The surface that the binder covered on its target, a GntR family transcriptional regulator from Actinomycetes, had two parts: a helical face rich in arginine and glutamate, and an adjoining hairpin of strands with a tryptophan in its turn. The binder was a 93-residue minibinder. All structures and binding effects described here were inferred by computation, and none was observed experimentally.

Target sequence: MRVLDALSEDIREGRIGAGERIPSEAELCARFKVARETARRAVRELRERGVVYTEWGKGTFVRSAESNQGDA

Starting binder: SMSVAEKIVKFLEEDFKESLEKYKAKMEYKIEGNEVTLYIDDKIVAEDIYYGSAGELGLLLKANGLEPAKDVKPEIKEVNGKYAVIYKILKKQ

The two are predicted to dock like this:
């Protein structure tokens, strides 16, 4: 049920690809029926982990610099 | 009529009302010409305003003829354990 776990899984499984926008905080609130602060906390954690980045005025995106191409 | 700066402040006051209450934080503001400064005494709320407003505030800015990525420059600073979130409006209204 956690917003963070659901988003992490979507990103890990490629349902939201590098450079794609994650749902807005308002959309997360509607989908998970949580307060705005709960959605903010999940997105903040992804940002702190370097999984997403925020382009102010446009939204939050999956970081395209994931270096999983070409395993050694 | 209300300036874009005043619209930004009103939007943020409403959108972050619950966060301010939860963290027992205070938000004050100053509007100087084309620059809005918010003063928040809580790091989590200040950072959430800076990062978390990106999408929704963008819609308000577009409705007022601004391109959020180009026409508004946001900044966040820490000063003596308090935080300033600053929006500089680069295009005249």
């Amino acid at each position: 049920m956690r917003v963070l776990d659901a988003l992490s899984e979507d990103i890990r499984e490629g349902r939201i690809g590098a450079g794609e926008r994650i749902p807005s905080e308002a959309e997360l609130c509607a989908r998970f029926k949580v307060a705005r602060e709960t959605a903010r906390r999940a997105v903040r954690e992804l940002r702190e982990r370097g999984v997403v980045y925020t382009e102010w005025g446009k939204g939050t995106f999956v970081r395209s610099a994931e270096s999983n191409q070409g395993d050694a | 009529s209300m300036s874009v700066a005043e619209k930004i402040v009103k939007f943020l006051e409403e959108d972050f009302k619950e966060s301010l209450e939860k963290y027992k934080a205070k938000m004050e503001y100053k509007i100087e010409g084309n620059e809005v400064t918010l003063y928040i005494d809580d790091k989590i709320v200040a950072e959430d305003i800076y990062y978390g407003s990106a999408g929704e505030l963008g819609l308000l800015l577009k409705a007022n003829g601004l391109e959020p990525a180009k026409d508004v420059k946001p900044e966040i600073k820490e000063v003596n354990g308090k935080y300033a979130v600053i929006y500089k409006i680069l295009k005249k209204q």

The binder's first two helices faced target R36, E37, R40, R44 and R47, while binder residues including L61, P68, V72, P74 and Y87 surrounded target W56. Each mutant was compared with the baseline, the best design up to that point.

Y51L replaced a tyrosine in the binder's second helix that rested against target R47 and T54. Relative to the starting design, the mutant was predicted to bind better, and it became the baseline. Leucine kept both contacts, although binder Y50 lost a backbone hydrogen bond to target W56. A compact aliphatic group may have fitted better here, but the contacts alone did not explain the gain.

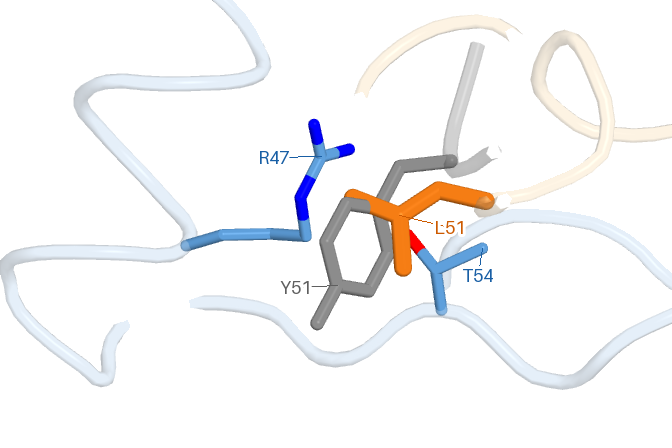
Y51L beside target R47 and T54, with the old side chain gray, the new one orange and target residues blue. Only one of the repeated predictions is pictured each time, with dashes for its possible hydrogen bonds; the text goes by what most predictions agree on, which may be fewer bonds.

S53D altered a loop serine that had no stable contact with the target. The binder was expected to bind about as readily as before, and the baseline stood. The aspartate formed a salt bridge with target R36 but also approached target E25, so attraction and repulsion may have cancelled.

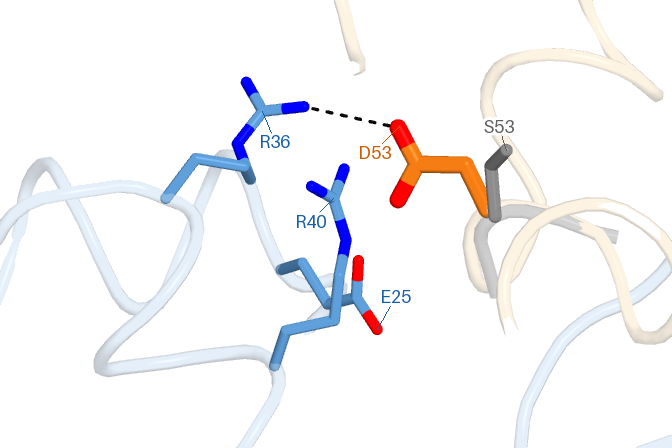
S53D with target E25, R36 and R40.

A69P changed a loop alanine that grazed target W56 and K58. It made a far poorer binder in the prediction, and no reliable pose emerged. Proline restricts the backbone and may have distorted the loop next to binder P68, part of the tryptophan's enclosure.

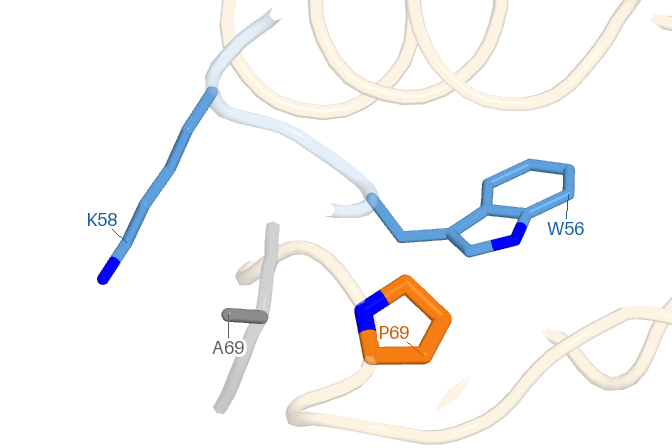
A69P near target W56 and K58.

A54M/V72A changed a loop alanine lightly touching target G59 and a strand valine that packed against target W56 and shared a backbone hydrogen bond with it. This form was predicted to perform far worse than the baseline. Its placement was uncertain, and crowding by methionine could not be distinguished from loss of the valine's packing.

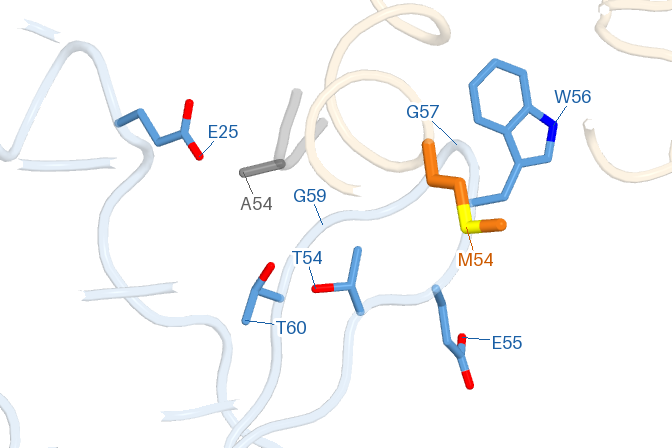
A54M, laid onto the earlier pose, at target E25 and the T54 to T60 segment.

D15W replaced a first-helix aspartate that formed salt bridges with target R36 and R40. With it in place, the modelled binder underperformed the baseline. Tryptophan lay against target A26 and R36, hydrogen-bonded to E25 and kept a backbone hydrogen bond to R40. These contacts apparently did not repay the loss of both salt bridges and of another between binder D48 and target R47.

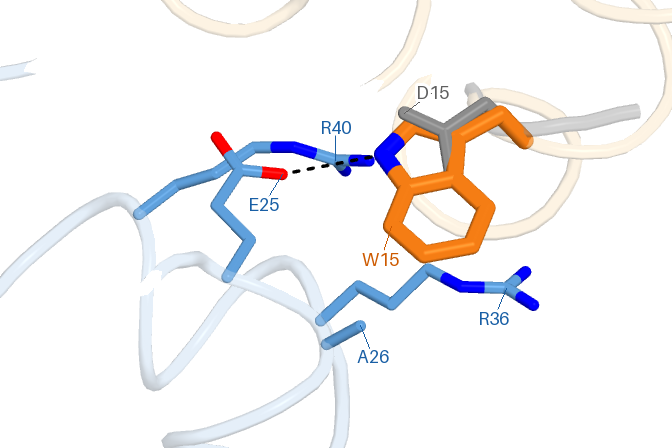
D15W among target E25, A26, R36 and R40.

F16D changed the neighboring phenylalanine, which leaned on target R40. According to the structural model, it decreased binding. The aspartate formed a salt bridge with R40, but binder D15 lost its backbone hydrogen bond to that arginine, and binder D48 its bridge to target R47. Arginine offers a flat face and a hydrocarbon stem as well as a charge, and packing against these seemed worth more than another ion pair.

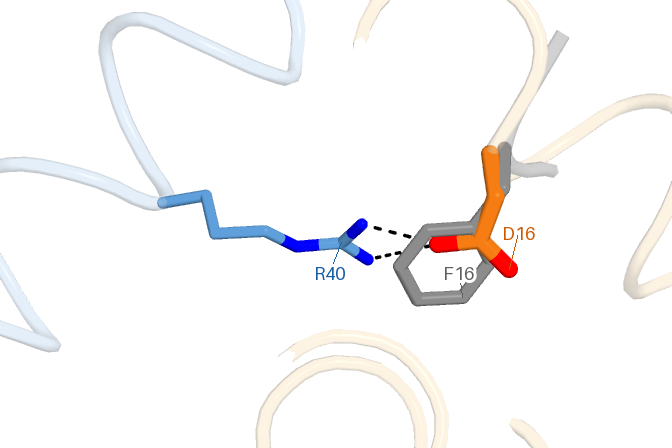
F16D beside target R40.

D48N/L51Y changed a second-helix aspartate, close to target E37 and paired with R44 and R47, and reversed the leucine that touched target R47 and T54. The mutant was predicted to bind far worse and had no dependable pose. Since the starting design had docked with Y51, the missing charge was the stronger suspect, though it was not tested alone.

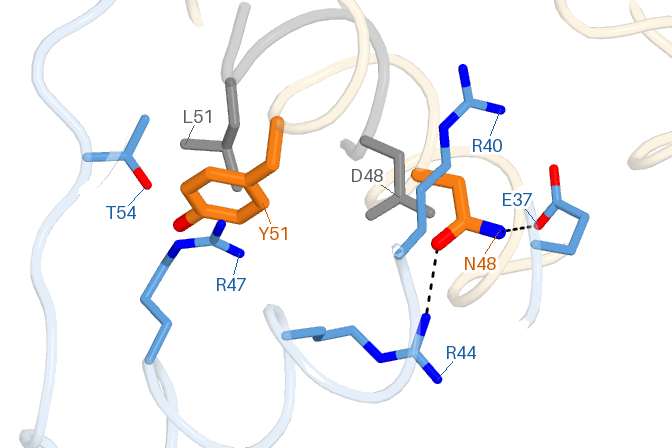
D48N/L51Y with target E37, R40, R44, R47 and T54.

Y23N/P74V replaced a first-helix tyrosine that both packed against and hydrogen-bonded to target E37, and a strand proline touching target W56. The binder was expected to bind less readily. It could not be placed with confidence, and either substitution might have been responsible.

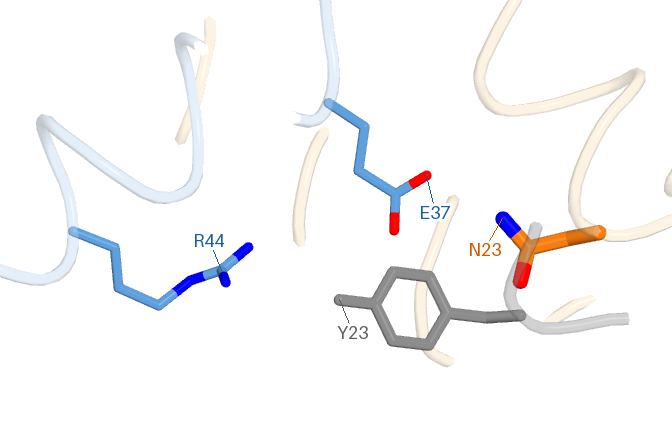
The Y23N substitution near target E37 and R44.

Y23F removed only the hydroxyl from that same tyrosine at target E37. It yielded a far poorer computed binder, again without a trustworthy pose. Phenylalanine keeps the ring but cannot donate a hydrogen bond, which suggested that the bond to the glutamate helped to anchor this helix.

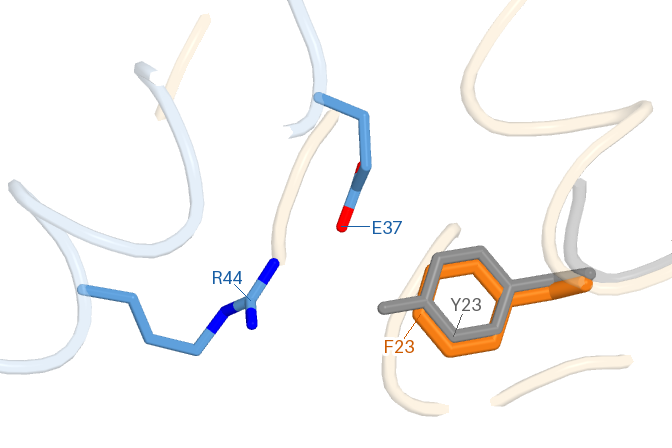
Y23F, laid onto the earlier pose, near target E37 and R44.

I44V/D48Y shortened a second-helix isoleucine that brushed target R44 and replaced the aspartate paired with target R44 and R47. This form fared far worse than the baseline in the prediction, with no convincing placement. Both mutants lacking the charge at position 48 had thus lost their pose, although each carried a second substitution.

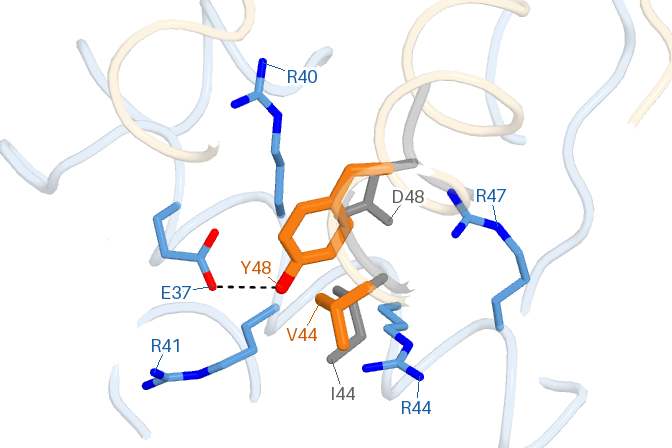
I44V/D48Y with target E37, R40, R41, R44 and R47.

G55Y put a side chain on a third-helix glycine that had only marginal contact with target G59. With it in place, the binder was predicted to outperform the baseline, and the substitution was carried forward. Tyrosine packed against target R21 and S24, probably helping by covering surface that glycine could not reach.

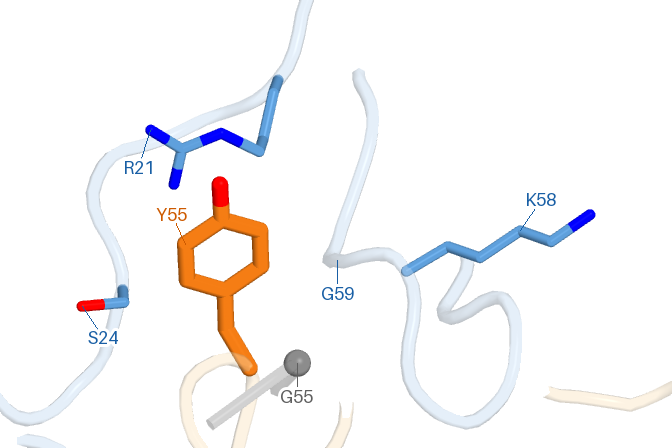
G55Y with target R21, S24, K58 and G59.

P74W enlarged the strand proline that lay against target W56. The model left binding essentially unaffected, and proline was retained. The new ring also packed against W56, and binder P68 and V72 gained backbone hydrogen bonds to it, while binder E56 lost a hydrogen bond to target S24. This edge of the enclosure seemed to tolerate bulk without rewarding it.

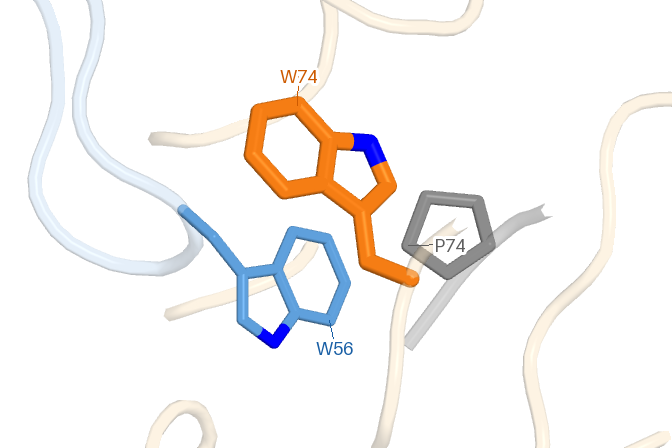
P74W beside target W56.

S53D/A54R changed two adjacent loop residues, a serine now skimming target E25 and R40 and an alanine without lasting contact. The mutant was predicted to bind far better and became the baseline. R54 formed a salt bridge with target E25 and packed against W56, despite lying near R40. D53, although close to target E25, touched G59, hydrogen-bonded to T60 and made a backbone-to-backbone hydrogen bond with G57. Because S53D alone had made little difference on an earlier baseline, the two may have cooperated, with arginine offsetting the repulsion between the acids.

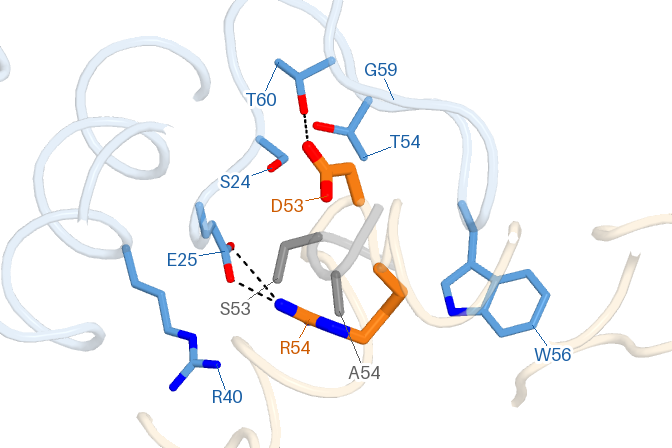
S53D/A54R with target E25, R40, W56, G59 and T60.

R54E reversed the charge of the loop arginine that touched target E25 and W56. The binder was expected to bind less readily. Glutamate packed against target T54, W56 and G59 and hydrogen-bonded to the backbone from G57 to G59, but the bridge to E25 was gone. Binder D53 also gave up its bond to target G57 and paired with R36, as it had in the single mutant, suggesting that the arginine had helped to position it.

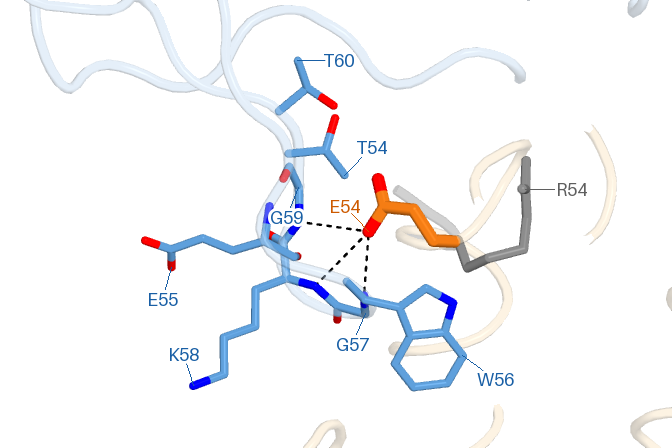
R54E against the target segment from T54 to T60.

Y23E/D53G replaced the tyrosine bonded to target E37 and the aspartate that engaged target G57, G59 and T60. The pair made a poorer binder in the model. E23 set a negative charge beside target E37, while G53 made backbone hydrogen bonds with target G57, K58 and G59 but lost the link to T60. Binder Y55 also lost a contact with target K58. Either substitution could have contributed.

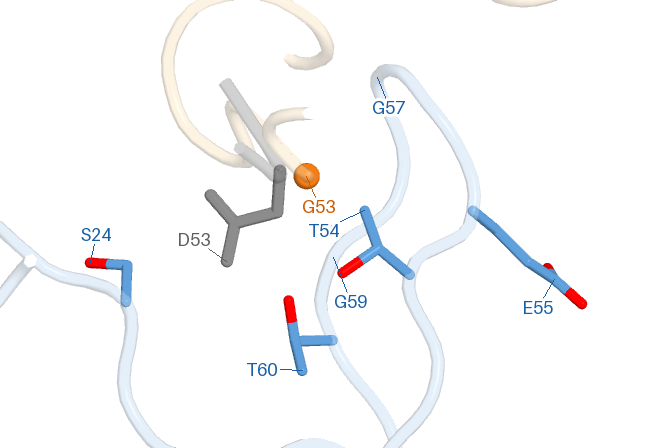
The D53G substitution near target G57, G59 and T60.

D53T changed only that aspartate at the target's hairpin. This form was predicted to perform far worse than the baseline. Threonine made no persistent contact, and binder R54 no longer packed against target W56. The branched, uncharged side chain may have disturbed the loop's shape, supporting the view that positions 53 and 54 worked together.

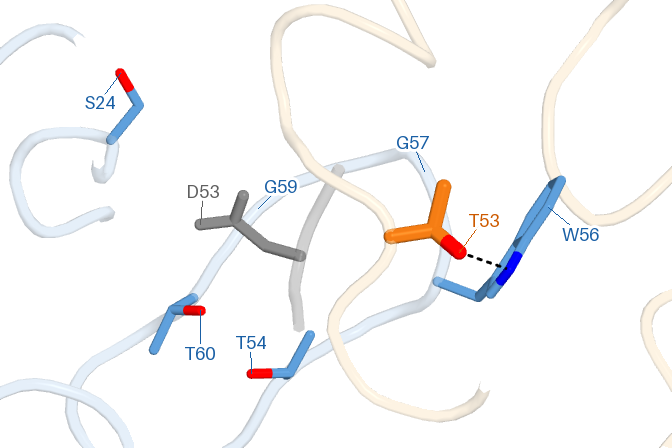
D53T near target W56, G57, G59 and T60.

The best design carried Y51L/S53D/A54R/G55Y. It had a confidently modelled interface and was predicted to bind far better than the starting design.

Final binder: SMSVAEKIVKFLEEDFKESLEKYKAKMEYKIEGNEVTLYIDDKIVAEDIYLGDRYELGLLLKANGLEPAKDVKPEIKEVNGKYAVIYKILKKQ

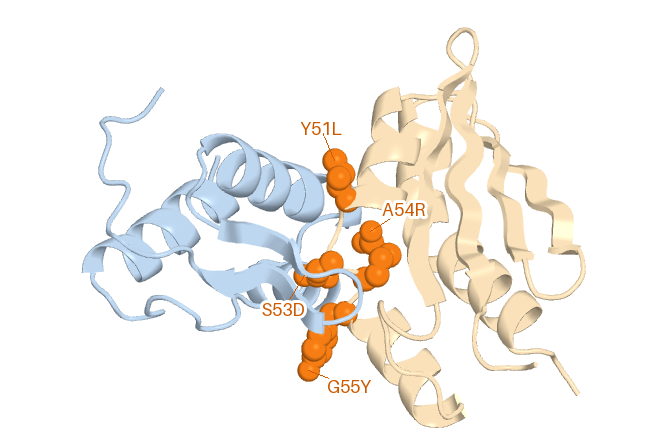
The final complex, with the target pale blue, the binder pale orange and the side chains that differ from the start as orange spheres.

On the target's helical face, the predictions favored aspartate at binder position 15 for R36 and R40, an aromatic ring at 16 against R40, and tyrosine with its hydroxyl at 23 for E37. Less certainly, they favored an acid at 48 for R44. At the hairpin, they favored leucine at 51 and the D53 and R54 pair, which linked target E25 to the turn, with tyrosine at 55 reaching target R21, S24 and K58. Binder L61, P68, V72, P74 and Y87 supplied a largely nonpolar enclosure for target W56. The predictions disfavored proline at 69, threonine at 53, an acid at 16 or 54, and trading the salt bridges at 15 for aromatic bulk.